User: This site sets a mixed chemical problem: an alanine-rich helical face lies beside aromatic rings, arginines and a polar loop, so a binder must cover apolar surface while still answering charge and hydrogen-bonding groups. The target is the phage gp6-like head-tail connector protein from Sphingomonadales, possibly one domain of it, and the binder is a 77-residue minibinder.
Target sequence: MSVDLALAKQHLRVTHSNEDTIIAAYLAAAKAWVERYTGKGLTDAERVETLPAFPVGDISLAWGPYTADSLTITYLDSDLAEQTFTDFTVLSAFGATRVRADDVWPTAESVTLTYDAGYTSTPADLDAAVLLLTGEYYDNREAGTASSAASMAVESLCHPHRSVRV
Starting binder sequence: HHISFSLDDVLAAVEAAIAVTENPAALEILEDLLESLEQDDDGEDYKPAIRKIIEKYKDSEGFDPRLKSLLEFFINN

Predicted structure:
Amino acid sequence: MSVDLALAKQHLRVTHSNEDTIIAAYLAAAKAWVERYTGKGLTDAERVETLPAFPVGDISLAWGPYTADSLTITYLDSDLAEQTFTDFTVLSAFGATRVRADDVWPTAESVTLTYDAGYTSTPADLDAAVLLLTGEYYDNREAGTASSAASMAVESLCHPHRSVRV
Amino acid sequence: HHISFSLDDVLAAVEAAIAVTENPAALEILEDLLESLEQDDDGEDYKPAIRKIIEKYKDSEGFDPRLKSLLEFFINN
């Protein structure tokens, strides 16, 4: 479970509802930033990605953690007819998920990837990053951005959850 | 180094605000903004859509000062 409005308000020590709209907005912006920085969904949700064509090699999924057996691939062939492609293998390693064709990818005019990804229970350091960033937005709203020290702390909390290490 | 907003951050914020806002006039403004952010040709630059919304509603009695502050927060970033 990710940080909700009630937890964010507790973190900010706000007990009234007069600022719920702006606090909810700051919280959502913080979550979106953390998700973009890490490639990890803070909710377990259906994700849809589109590509103009299949790549030469593996497809890297934008969202993790991937839910096993959830990926559906559809594409438009050269006649613009919708096809379902099933001959693939999902490879999850080092915090990243790739999709490999068992043989070759077909020629396609459009590719749609539909899968489930994201945490059912968010890591505590990502929750801390979201709360810290939300607090910086709330406290620095006239300045329009988090301070440099807060930015570095948020990035440090997120770093272990970012993609592949050698 | 500063964490700054992207279009995706602003979209997430606007959608979250819509979900908790009960004031019909504020909802109208937020929904108009969401539509503008999704349809504008400005790519990742969300600020023109926000400026347009602020200008459109600047004289509206229903333009909640806290909502106006939120929109100005995104512009000033």
What does the starting design place against the target?

Expert: Its N-terminal loop runs past the target's Trp33, Leu133 and Ser151, and its helix 1 lies along target alanines 24, 25, 28 and 29. Its helix 4 reaches target residues Ile22, Tyr26, Tyr137 and Arg141. The structures here are models, and whether a change helps or hurts binding is a computed prediction that no experiment has confirmed.

User: The first candidate is I3M, in the binder's N-terminal loop. How does it compare with the start?

Expert: It is about as likely to bind, by the model, so the start remains the running best. Ile3 packs against the target's Trp33, Leu133, Ser151 and Val154, and Met3 keeps all four. The backbone hydrogen bond from residue 3 to Ser151 is no longer seen. One apolar side chain replacing another probably explains the small effect.

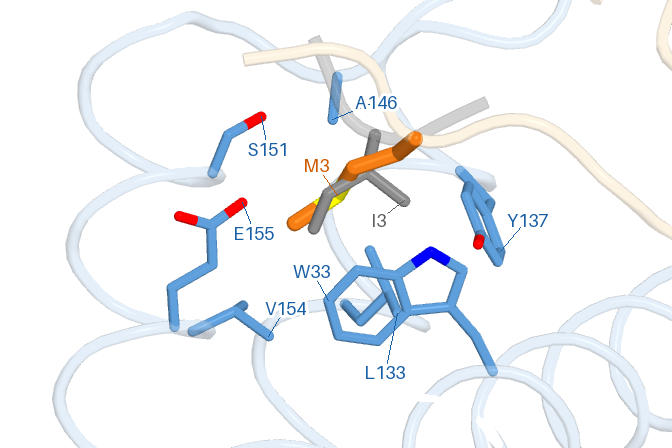
Close-up of I3M, with the old side chain gray, the new one orange, and target residues Trp33, Leu133, Tyr137, Ala146, Ser151, Val154 and Glu155 blue. The close-ups each come from a single predicted structure, whose polar contacts are dashed; the text goes by what most predictions agree on, which may be fewer bonds.

User: Next is L70Y, on helix 4. What does an aromatic ring do there?

Expert: By the model, this candidate is far less likely to bind, and the start stays the running best. Leu70 packs on the target's Ile22, Ala25 and Tyr26. With Tyr70 the modelled complex is too uncertain to read contacts from. Perhaps the larger, partly polar side chain fits poorly where leucine sat.

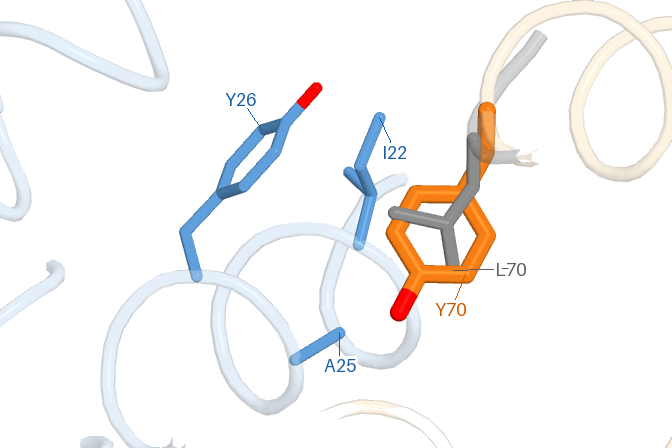
Close-up of L70Y with target residues Ile22, Ala25 and Tyr26.

User: Now A17R, on helix 1. Is a long, charged side chain accepted?

Expert: No, the model makes it far less likely to bind, and the change is dropped. Ala17 only grazes the target's Thr21 and Ala25, so little contact was there to lose. The arginine variant gives no dependable pose, and its bulk and charge close to the target are a plausible cause.

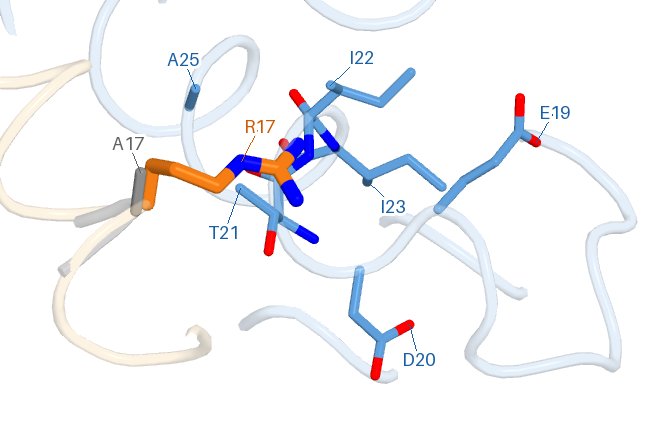
A17R laid onto the earlier design's pose, with target residues Glu19, Asp20, Thr21, Ile22, Ile23 and Ala25.

User: Also on helix 1, A13S adds a single hydroxyl. What follows?

Expert: The candidate is less likely to bind, by the model, so the start is still the running best. Ala13 packs on the target's Ala25. Ser13 keeps that packing and adds a side-chain hydrogen bond to Ala25's backbone, yet this doesn't rescue the prediction. Nearby, Ile3 loses its backbone hydrogen bond to Ser151 and its packing on Val154. The extra polar group may suit this alanine-lined surface poorly.

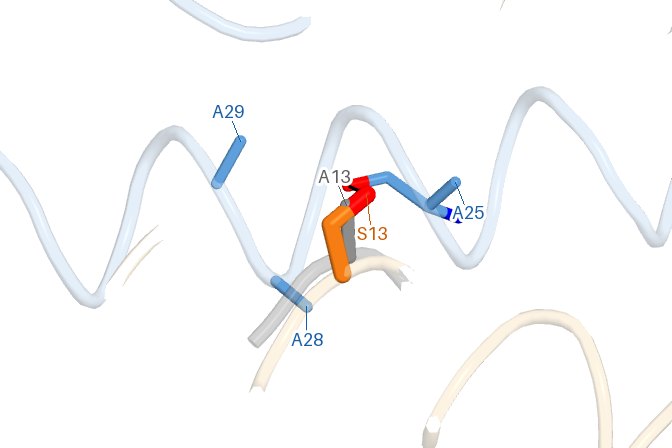
Close-up of A13S with target residues Ala25, Ala28 and Ala29.

User: What about A13G, which removes the side chain at the same position?

Expert: This one is more likely to bind, by the model, and becomes the running best. Gly13 makes only slight contact with the target's Ala25, Ala28 and Ala29, in place of alanine's packing on Ala25. Elsewhere, the side chain of Asn76 gains a hydrogen bond to the backbone of Glu142. Taken with the serine result, this suggests that less side chain is better here.

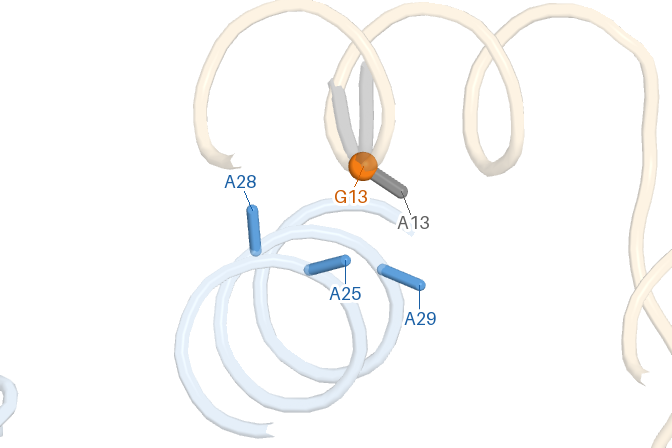
Close-up of A13G with target residues Ala25, Ala28 and Ala29.

User: Keeping Gly13, the next candidate is D9H, on helix 1. How does it fare?

Expert: Far less likely to bind than the running best, by the model, so Asp9 is kept. Asp9 forms a salt bridge with the target's Arg36, hydrogen-bonds to Trp33's backbone, and packs on Ala29, Ala32 and Trp33. His9 keeps the hydrogen bond and most of the packing but loses the salt bridge. Neighbouring Asp8 picks up a salt bridge to Arg36, apparently without making good the loss. A negative charge at position 9 itself seems to matter.

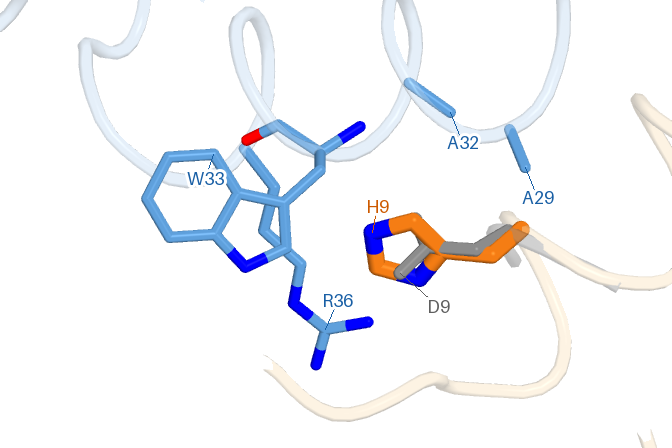
Close-up of D9H with target residues Ala29, Ala32, Trp33 and Arg36.

User: R66E reverses a charge on helix 4. Does the interface tolerate it?

Expert: It does: the candidate is about as likely to bind, by the model, and the running best is unchanged. Arg66 hydrogen-bonds to the backbone of the target's Asn18. Glu66 instead hydrogen-bonds to the backbones of Thr21 and Ile22 and packs on Glu19, Thr21 and Ile22. Both side chains are polar enough to find backbone partners, which may be why the swap is nearly neutral.

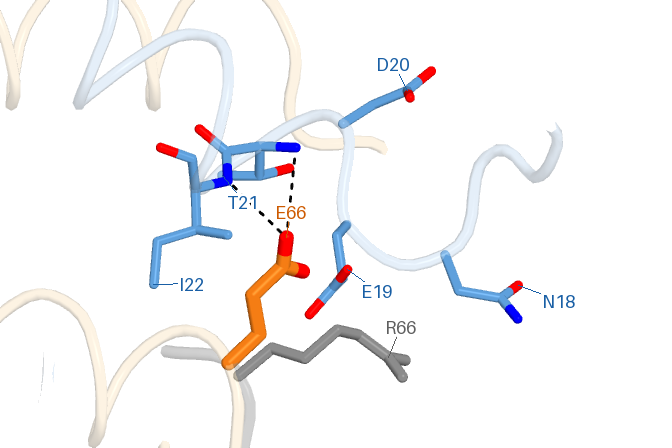
Close-up of R66E with target residues Asn18, Glu19, Asp20, Thr21 and Ile22.

User: Then A12T, beside Gly13 on helix 1?

Expert: The model rates it far less likely to bind, and Ala12 stays. Ala12 packs on the target's Ala28, while Thr12 touches both Ala28 and Ala32, so the contact actually grows. Asp9, however, no longer packs on Ala29. Threonine's added size and polarity may be unwelcome against these alanines.

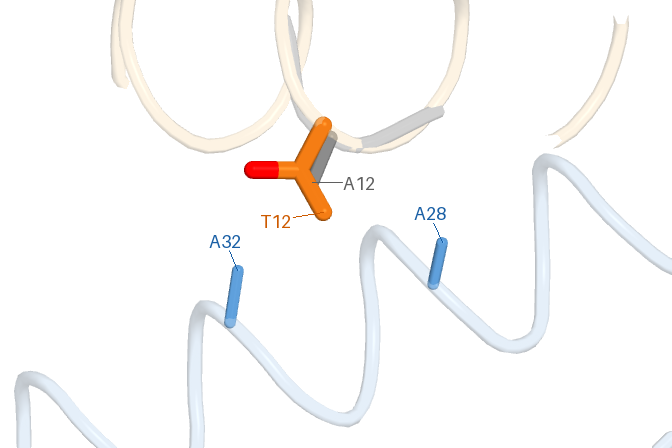
Close-up of A12T with target residues Ala28 and Ala32.

User: H2Y puts an aromatic ring in the N-terminal loop. What does that do?

Expert: It leaves the candidate far less likely to bind, by the model, so His2 is retained. The His2 side chain hydrogen-bonds to the backbones of the target's Ala146 and Ser148 and packs on Thr145, Ser147 and Ser148. Tyr2 is left packing on Ala146 alone. Losing those polar contacts is the likeliest reason.

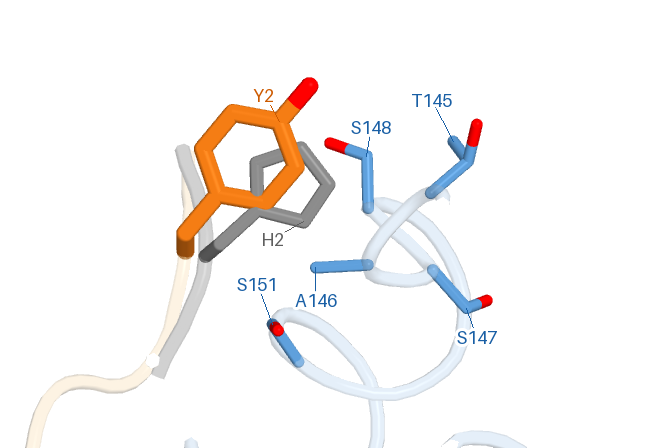
Close-up of H2Y with target residues Thr145, Ala146, Ser147, Ser148 and Ser151.

User: Two residues along the same loop, does S4A matter?

Expert: Hardly: it is about as likely to bind, by the model, and the running best stands. Both Ser4 and Ala4 come only marginally near the target's Trp33 and Arg36. A side chain with so little contact probably has little to lose.

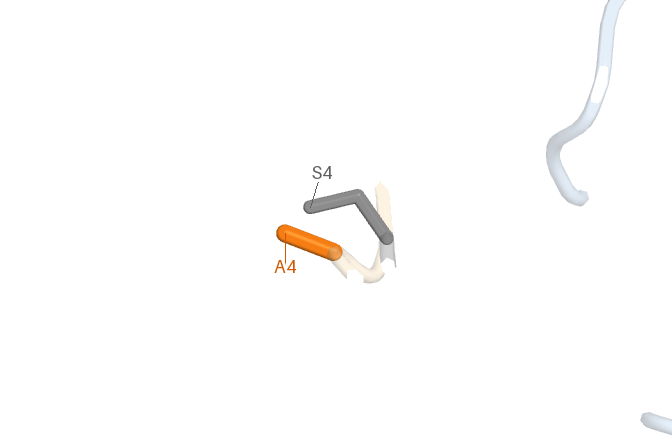
Close-up of S4A, with no target residue close enough to be drawn.

User: Back at position 9, D9A removes the charge and most of the side chain. What happens?

Expert: The prediction drops sharply: far less likely to bind, and Asp9 is kept again. Asp9's salt bridge to the target's Arg36 and its hydrogen bond to Trp33's backbone are beyond alanine's reach. The model finds no trustworthy pose for this variant. As with histidine, the missing negative charge is a reasonable explanation.

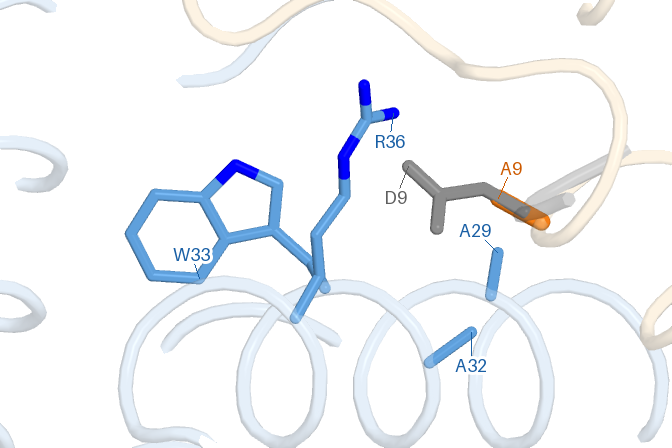
Close-up of D9A with target residues Ala29, Ala32, Trp33 and Arg36.

User: I3L swaps one apolar side chain for another of the same size. Is it neutral?

Expert: Not by the model, which makes it far less likely to bind; Ile3 remains. Leu3 still packs on the target's Trp33, Leu133 and Ser151, but loses Val154 and the backbone hydrogen bonds to Thr145 and Ser151. The different branching may fit less well, though the size of the drop goes beyond what the contacts clearly explain.

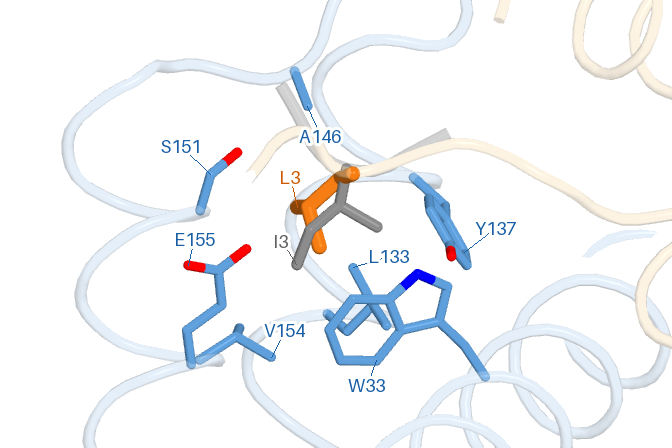
Close-up of I3L with target residues Trp33, Leu133, Tyr137, Ala146, Ser151, Val154 and Glu155.

User: And E44D, in a binder loop?

Expert: About as likely to bind, by the model, so nothing is carried forward. Neither Glu44 nor Asp44 has a steady contact with the target, and the negative charge is kept, so a small effect is unsurprising.

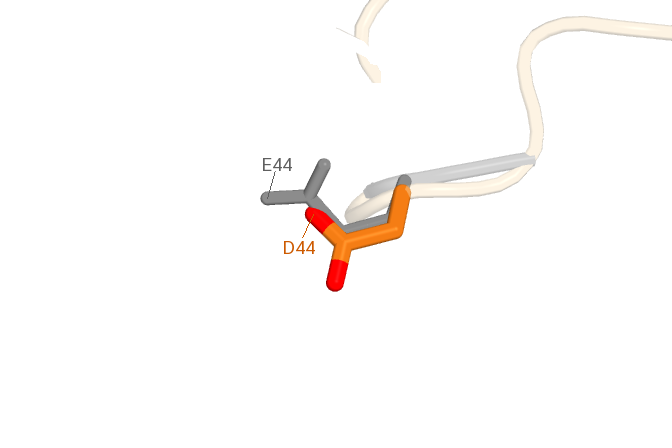
Close-up of E44D, with no target residue close enough to be drawn.

User: S69T adds one methyl group on helix 4. Does it register?

Expert: Yes, the candidate is more likely to bind, by the model, and replaces the running best. Ser69 has no steady target contact, whereas Thr69 packs on the target's Arg141. The side chain of Asn77 also gains a hydrogen bond to Gly144's backbone. The slightly larger side chain probably helps by reaching the target.

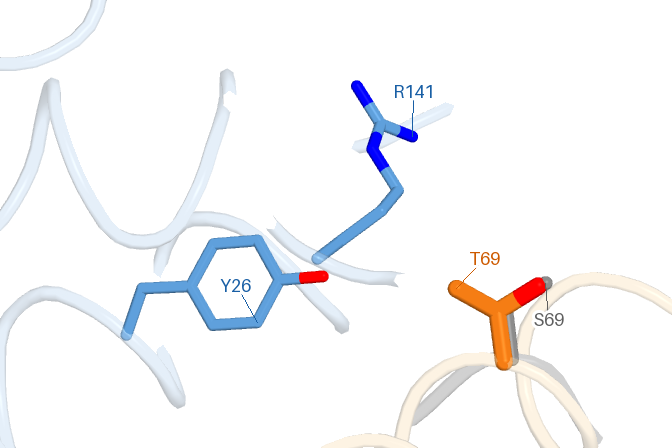
Close-up of S69T with target residues Tyr26 and Arg141.

User: With Gly13 and Thr69 in place, how does L70E do?

Expert: Far less likely to bind, by the model, so Leu70 stays. In this running best Leu70 packs on the target's Ala25. Glu70 packs on Ile22 and hydrogen-bonds to Tyr26, but the contacts of Thr69 with Arg141 and Asn76 with Glu142 disappear. A charge in a mainly apolar spot is the probable problem.

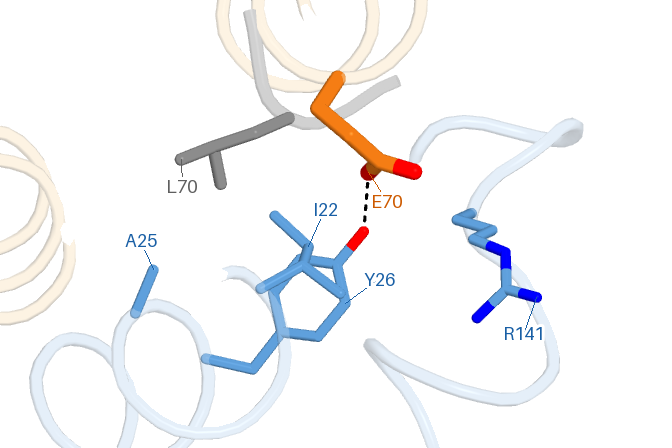
Close-up of L70E with target residues Ile22, Ala25, Tyr26 and Arg141.

User: Does I3L read differently on this new background?

Expert: No, it is again far less likely to bind, by the model, and Ile3 is kept. This time Leu3 holds the backbone hydrogen bond to the target's Thr145, but still loses the one to Ser151 and the packing on Val154. Isoleucine's shape seems to suit the pocket better than leucine's.

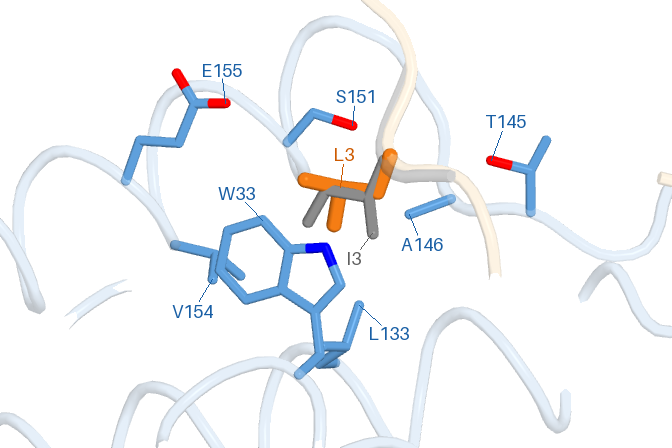
Close-up of I3L on the Gly13 and Thr69 background, with target residues Trp33, Leu133, Thr145, Ala146, Ser151, Val154 and Glu155.

User: F73M, on helix 4, gives up an aromatic ring. What is the effect?

Expert: The candidate is about as likely to bind, by the model, and the running best is unchanged. Met73 keeps all of Phe73's packing, on the target's Tyr26, Tyr137, Arg141 and Gly144. A large apolar side chain may be enough here, aromatic or not.

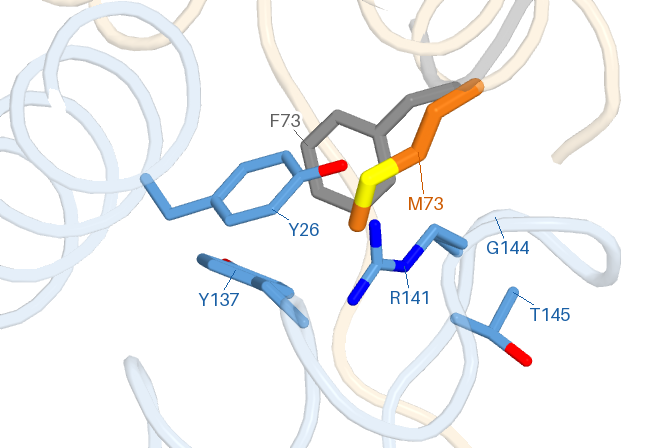
Close-up of F73M with target residues Tyr26, Tyr137, Arg141, Gly144 and Thr145.

User: Which design stands at the end?

Expert: The one carrying A13G and S69T, which the model rates far more likely to bind than the start.
Final binder sequence: HHISFSLDDVLAGVEAAIAVTENPAALEILEDLLESLEQDDDGEDYKPAIRKIIEKYKDSEGFDPRLKTLLEFFINN

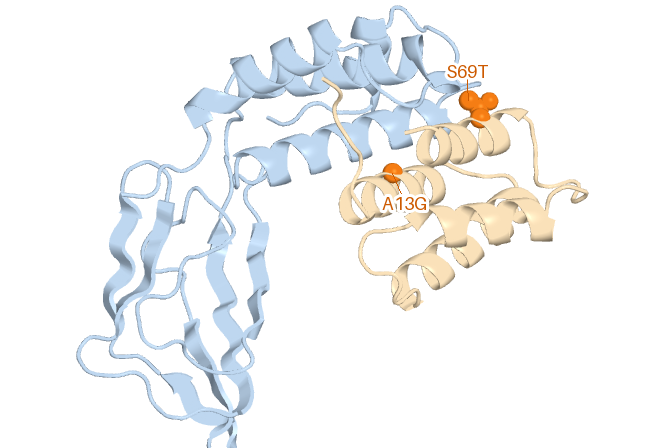
The whole final complex, with the target pale blue, the binder pale orange, and the side chains that differ from the start shown as orange spheres.

User: So what does this target want from a binder?

Expert: The predictions favor a small, apolar helix 1 against the target's alanines: alanine at 12, glycine at 13, and no arginine at 17. On that same helix, Asp9 should keep its negative charge facing Arg36, since both replacements tried there do badly. In the N-terminal loop, they favor His2 for its hydrogen bonds to the 146–148 stretch, and isoleucine at 3. Methionine at 3 looks tolerable, though it was tried only on the start, while leucine fails on two backgrounds. On helix 4, position 70 wants leucine rather than tyrosine or glutamate, position 73 a large apolar side chain, and position 69 threonine over serine. Position 66 accepts either charge, and positions 4 and 44 matter little in the changes tried. The main things to avoid are added bulk or polarity against the alanines and loss of the charge at position 9. A new contact alone is no guarantee: Ser13, Thr12 and Glu70 all gain one and are still predicted to bind less well.